User: The target is a DUF982 domain-containing protein from Phyllobacterium, possibly just one domain: MQQRLLFQSVTITIDASGTTKNVDSVGEAALWLFEQSAVLDGEKFKLAKQACLDALDGKNTCTECRDAFIEAVKGAHVYVDERRL

The starting binder is a nanobody: QVQLVESGGGLVQAGDSLRLSCAASGRTSSITFAAWFRQAPGKEREFVAAILMSSGQTYYADSVRGRFTISKDNAKNTVNLRMNSLKSEDTAIYYCAAIVRFYDPSSGRYVPDSYWGQGTQVTVSS

Modelled complex:
């Protein structure tokens, strides 16, 4: 079974040169969060990983996953404010 | 696209070990994340374990940490779940899932999808 779990885009920086990436799905958010596990830690990071797993499982909404993801990327200082785009 | 088929389920006794396999076919080089979920009768499906394909980094639910091991076998295109010290509460249908990213040249973006297998039954009698 194929599922698309989309949400309103969140822009983050992905390297030291300032390259950005738009994250607009639970799948993309999960990939970023799990890939960062060797470098990033903390309560909001753990909560965001769980929110993404819960959304894949249908226990969470995509919006709840997006909100938790935003908190994690703000804590990691890679969040790009949409108003400045 | 990607197709996932689970195997290795069965009836075992408490304390036994079992190995589940998730065979992937299709554009498997695009699989970036694979996971196992399970659903016991009358309960919601729950996360069990996950692996990032690029690094091999693993993640486990607290209820299975130390007992279950997720791994990948790139030669066979499988993701495996070795389950040790099985308990009756591990009885469930086990589902394999994957996150896949395809580059779409017409939109200039990666298209993220999730795929699910049909499940394999594990029954642990006490």
């Amino acid at each position: 079974m194929q599922q698309r779990l989309l949400f309103q885009s969140v822009t983050i920086t992905i390297d030291a040169s300032g390259t950005t990436k738009n994250v607009d799905s639970v799948g993309e958010a999960a990939l970023w969060l799990f890939e960062q596990s060797a470098v990033l830690d903390g309560e909001k990071f753990k909560l965001a990983k769980q929110a993404c797993l819960d959304a894949l499982d249908g226990k969470n909404t995509c919006t709840e996953c997006r909100d938790a993801f935003i908190e994690a990327v703000k804590g990691a200082h890679v969040y790009v404010d949409e108003r400045r785009l | 696209q990607v197709q996932l088929v689970e195997s290795g389920g069965g009836l075992v006794q408490a304390g036994d070990s079992l190995r589940l396999s998730c065979a992937a076919s299709g554009r498997t080089s695009s699989i970036t994340f694979a996971a196992w979920f399970r659903q016991a009768p009358g309960k919601e499906r729950e996360f069990v374990a996950a692996i990032l394909m690029s690094s091999g980094q693993t993640y486990y639910a607290d209820s299975v940490r130390g007992r279950f091991t997720i791994s990948k076998d790139n030669a066979k295109n499988t993701v495996n779940l070795r389950m040790n010290s099985l308990k009756s509460e591990d009885t469930a249908i086990y589902y394999c899932a994957a996150i896949v990213r395809f580059y779409d040249p017409s939109s200039g973006r990666y298209v993220p999808d999730s795929y699910w297998g049909q499940g394999t039954q594990v029954t642990v009698s006490s």

Which site are we looking at?

Reply: A helical surface including target residues G27, E28, L31, F34, E35, L53, L56 and D57, together with loop residues such as M1 to L6 and D24. Numbering runs sequentially along each chain, without an antibody scheme. Every structure and binding effect here is computed, not measured.

User: In the first trial, does the nanobody with I99G/V111L/P112R retain less affinity than the start?

Reply: Yes, it is predicted to retain less. All three replacements lie in CDR3. Neither design settles reliably on the target, so contacts cannot explain the drop. The start remains the working design.

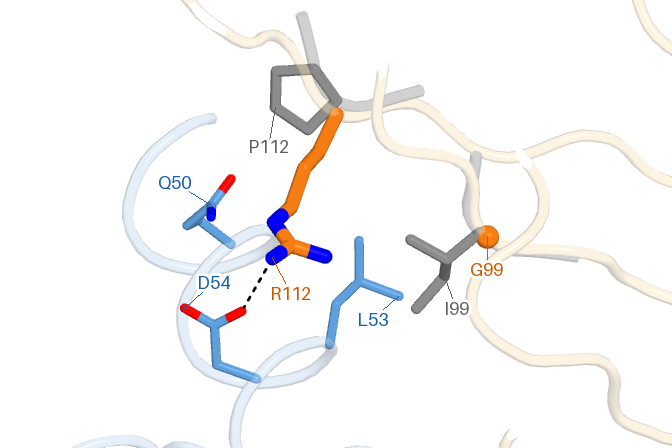
P112R and I99G near target Q50, L53 and D54, with the old binder overlaid on the new pose, old side chains gray, new ones orange and target residues blue. The close-ups each come from a single predicted structure, whose polar contacts are dashed; only those that persist from model to model count as bonds in the text.

User: Is L52I/Y59L, in CDR2, predicted to bind more strongly?

Reply: No, it appears comparable. Reshaping one hydrophobic side chain and removing an aromatic ring leaves the placement uncertain, and neither replacement is kept.

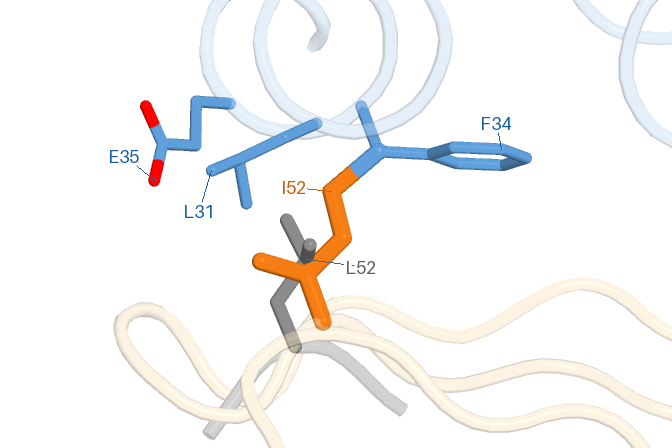
L52I near target L31, F34 and E35.

User: Relative to the working design, is L52I/I99Y/Y115L tighter or looser?

Reply: Neither; predicted affinity is about the same. CDR3 gains a ring at 99 and loses one at 115, with still no dependable pose. The start stays.

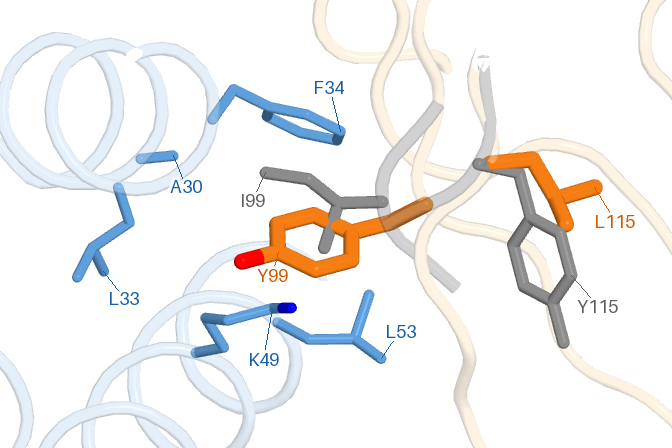
I99Y and Y115L near target F34, K49 and L53.

User: Compare F33W/V111S/S114R with the working design: which binds more tightly?

Reply: The working design, by prediction. The variant enlarges a CDR1 ring and makes CDR3 more polar, but has no trustworthy contacts to interpret.

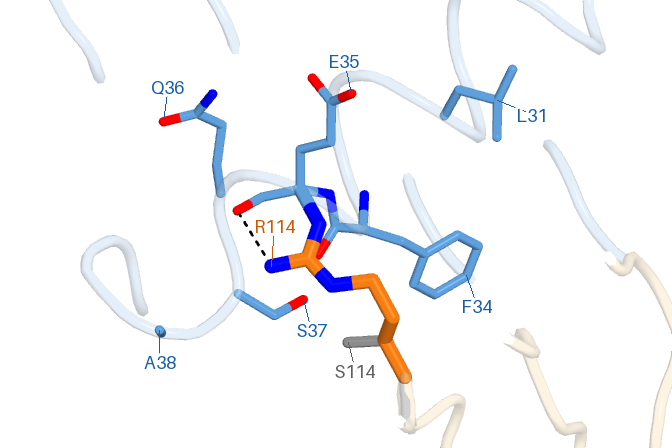
S114R near target L31, F34 and E35.

User: Tell me whether R101E/R109V gains or loses affinity.

Reply: It loses predicted affinity. CDR3 gives up two positive charges and acquires a negative one, though without a settled pose the cause is unclear.

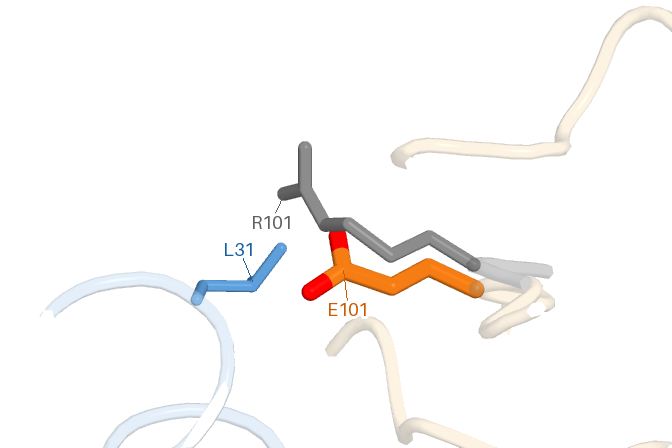
R101E near target L31.

User: Does F33T/L52V/Y110F retain less affinity?

Reply: Yes, it is expected to. It trims a side chain in each CDR, and the model again cannot place it.

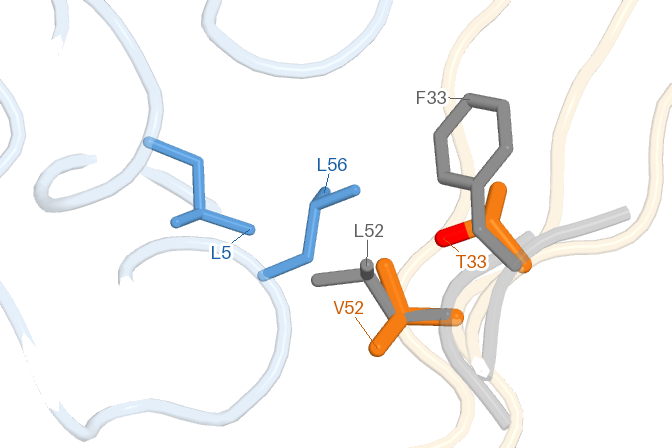
L52V and F33T near target L5 and L56.

User: Is R101A/D113E predicted to bind more strongly?

Reply: No, it appears weaker. Removing an arginine and lengthening an acid in CDR3 yields no interpretable interface, so the start still stands.

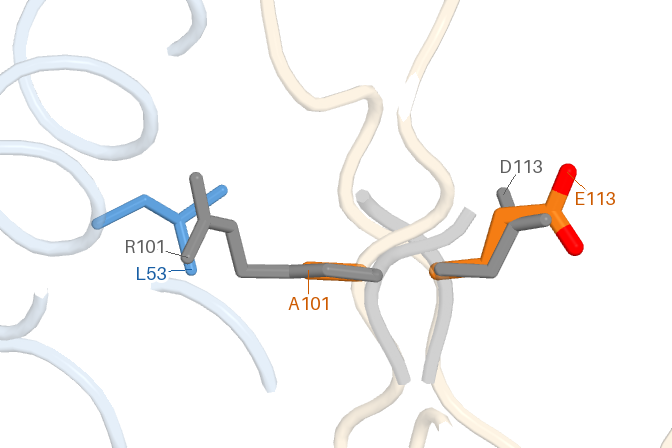
D113E and R101A near target L53.

User: Is L52G/P112Y a tighter or a looser binder?

Reply: Much tighter in the prediction, and it becomes the working design. A defined pose emerges, with Y112 of CDR3 lying against target G27, E28 and L31. Glycine has no side chain, so G27 plausibly leaves room for a flat ring on the helix. Binder G52 makes no consistent contact, but may free space or relax CDR2. The two arrive together, so neither earns sole credit.

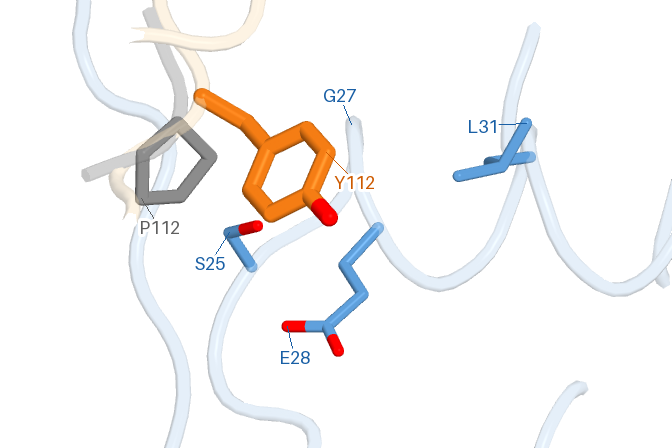
P112Y near target S25, G27, E28 and L31.

User: Which binds more tightly, T32A/R109L or this new working design?

Reply: The working design, by a wide predicted margin. Its T32 in CDR1 grazes target L31, and its R109 forms a salt bridge with target D24. The variant has no reliable pose. Leucine cannot pair with an acid, a likely cost, although T32A may contribute.

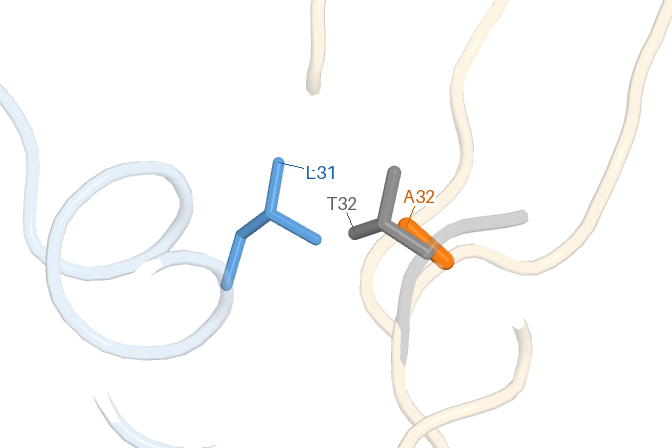
T32A near target L31, overlaid on the earlier pose.

User: Tell me whether A50V/Y115N gains or loses affinity.

Reply: It loses heavily in the prediction. In CDR2, A50 lightly touches target F34 and L53, whereas V50 packs against F34 alone. Binder Y115 rests on and hydrogen bonds to target Q2, while N115 holds no lasting contact. Binder F33 also trades target L53 for A30, and binder I99 leaves target G27, suggesting that the fit is disturbed more widely.

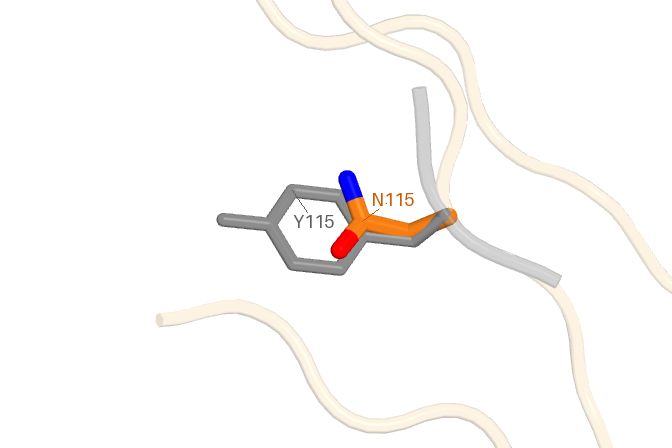
Y115N, with no target residue close enough to draw.

User: Does V111D/S114A retain less affinity?

Reply: Yes, far less is predicted, and the pose becomes uncertain. Binder V111 packs against target R4, while binder S114 hydrogen bonds to the backbone of target Q3 through both its backbone and its hydroxyl. Alanine lacks that hydroxyl. Aspartate might seem to suit R4, but perhaps this spot needs nonpolar contact with the arginine's stem.

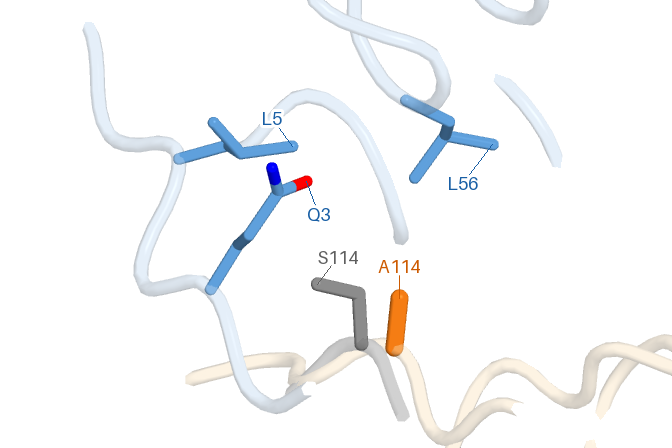
S114A near target Q3, L5 and L56.

User: Is I99R/D113S predicted to bind more strongly?

Reply: No, it appears much weaker, with no settled pose. Binder I99 sits against target G27, and binder D113 packs and forms a salt bridge with target R4. The variant puts a long, charged side chain at the first spot and removes the charge from the second; either could hurt.

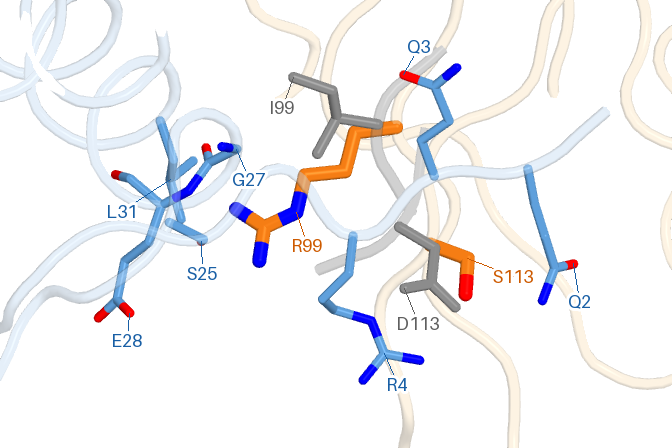
I99R and D113S near target R4, G27 and E28, overlaid on the earlier pose.

User: Is I99F/S114N tighter or looser?

Reply: Far looser, as modelled, and again without a clear placement. Phenylalanine may crowd target G27 where isoleucine fits, and asparagine may not reproduce serine's bond to target Q3.

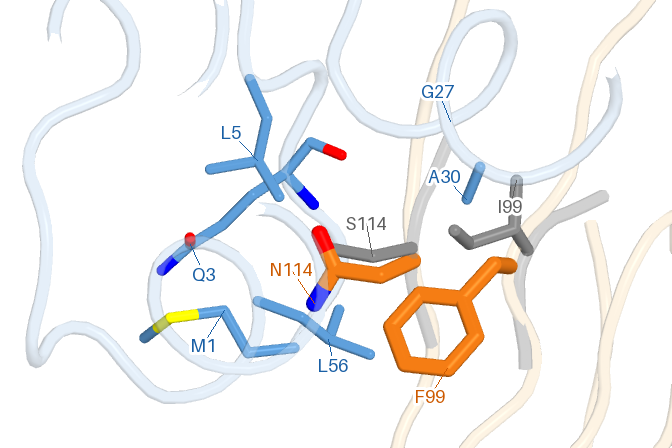
S114N and I99F near target Q3, L5 and G27, overlaid on the earlier pose.

User: Compare I99L/Y112R with the working design: which binds more tightly?

Reply: The working design is predicted to, by far. The variant alters both binder residues that cover target G27 and has no dependable pose. Losing the ring seems the larger change, but leucine's different branching could also matter.

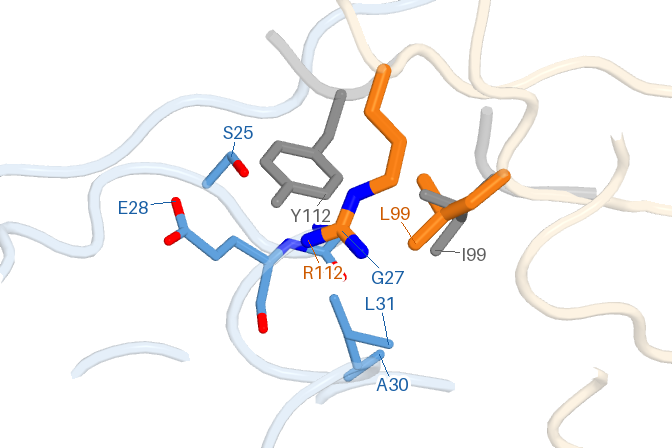
Y112R and I99L near target G27, E28 and L31, overlaid on the earlier pose.

User: Tell me whether Y59L/S114V gains or loses affinity.

Reply: It gains predicted affinity and becomes the working design. Binder V114 keeps the backbone hydrogen bond to target Q3 and exchanges serine's side-chain bond for packing against target L56. So the hydroxyl is dispensable here, and hydrophobic contact may be worth more. Binder L59 still meets target F34 but lacks tyrosine's contact with L53, and binder Q57 leaves target A38. The replacements are not tested separately.

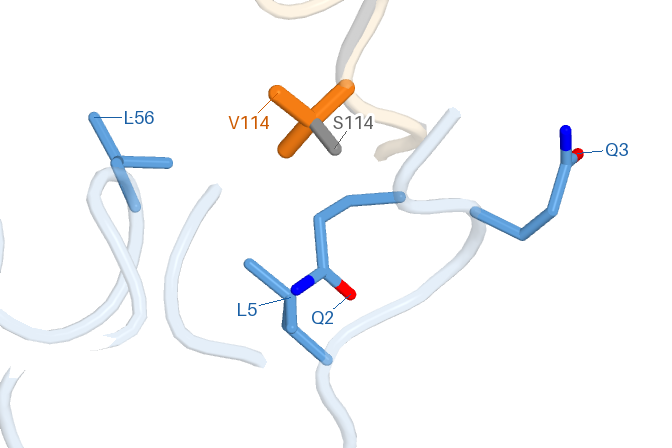
S114V near target Q2, Q3, L5 and L56.

User: Does R109S/V114S retain less affinity?

Reply: Yes, far less in the model. Binder S109 loses the salt bridge to target D24. Binder S114 regains its extra bond to target Q3 but lets go of L56, which framework F37 now touches. Both lost contacts are plausible causes, so R109 and V114 stay.

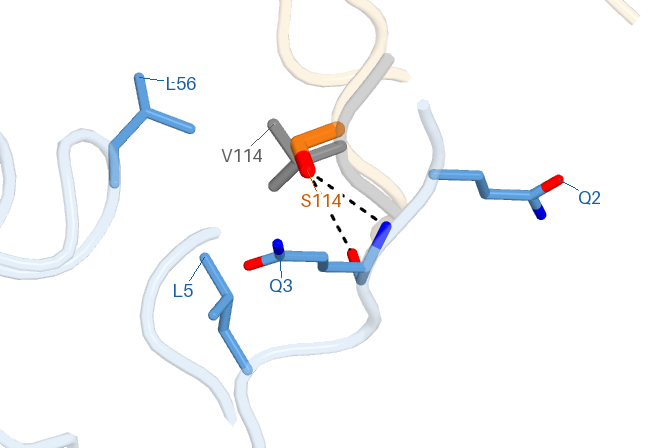
V114S near target Q2, Q3, L5 and L56.

User: Is V111P/Y112K predicted to bind more strongly?

Reply: No, it appears far weaker. Neither new residue keeps a stable contact, so their packing against target R4, G27, E28 and L31 disappears. The nanobody shifts, breaking the links from framework R45 to target D57 and K59, and the salt bridge from binder D113 to target R4. This stretch of CDR3 seems to position the wider interface.

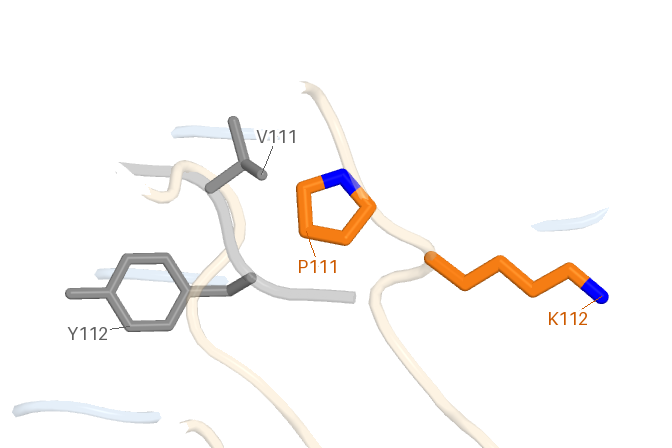
Y112K and V111P, with no target residue close enough to draw.

User: Is S54Y/F102W/V114L tighter or looser?

Reply: Tighter by prediction, and all three carry into the working design. Binder L114 keeps the backbone bond and packs against target Q3, L5 and L56, where valine packs only against L56. In CDR2, Y54 preserves serine's backbone hydrogen bond to target E35 and adds packing there. W102 brushes target Q2 and R4, whereas F102 has no steady partner, and binder F33 gains target L56. Fuller surface coverage probably helps, though each replacement's share is unknown.

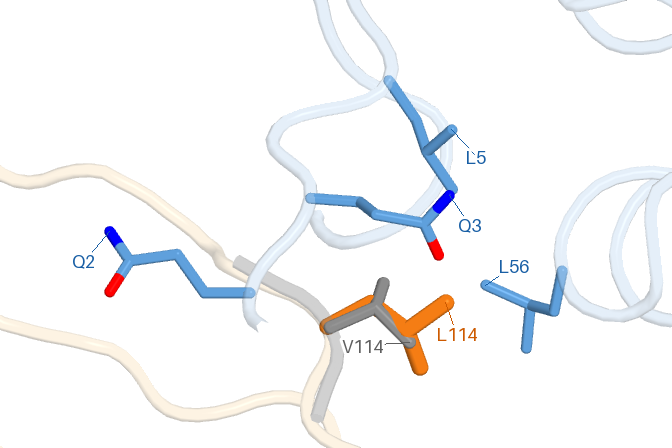
V114L near target Q2, Q3, L5 and L56.

User: Which binds more tightly, Y112R/Y115F or the working design?

Reply: The working design, with a large predicted advantage. Binder R112 forms a salt bridge with target E28 and still touches L31, but no longer covers G27. F115 packs against target Q2 as tyrosine does. Elsewhere, binder T32, F33 and D104 lose their contacts with target L31, L53 and R4, respectively. The new charge pair apparently cannot replace the ring's fit, although Y115F may share the cost.

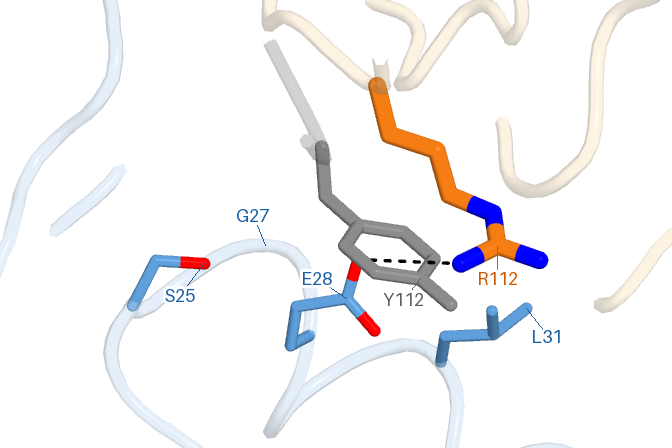
Y112R near target S25, G27, E28 and L31.

User: Which design is best overall?

Reply: The one carrying L52G/S54Y/Y59L/F102W/P112Y/S114L, with a confidently modelled interface and far stronger predicted binding than the start: QVQLVESGGGLVQAGDSLRLSCAASGRTSSITFAAWFRQAPGKEREFVAAIGMYSGQTLYADSVRGRFTISKDNAKNTVNLRMNSLKSEDTAIYYCAAIVRWYDPSSGRYVYDLYWGQGTQVTVSS

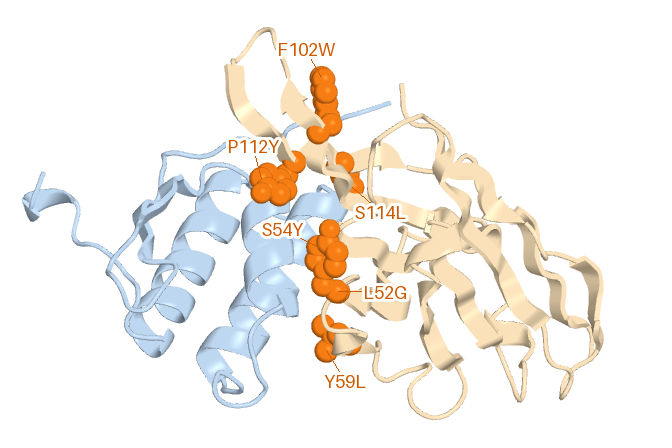
The final complex, with the target pale blue, the binder pale orange and side chains that differ from the start as orange spheres.

User: What does this target want from a binder?

Reply: The predictions favor an interface centered on CDR3: tyrosine at 112 over target G27, E28 and L31, isoleucine at 99 beside it, and leucine at 114 reaching target L5 and L56 while its backbone bonds to Q3. Binder V111 and Y115 cover target R4 and Q2.

Around that, they favor hydrophobic binder residues F33, F47, A50 and L59 on the patch formed by target F34, L53 and L56, with binder Y54 and S55 meeting target E35. Charges are paired: binder R109 with target D24, binder R45 with target D57, and binder D104 and D113 with target R4.

They argue against positive side chains at 112, replacing I99, and removing the charges at 109 or 113. Since every trial combines replacements, these preferences are inferences from groups of changes.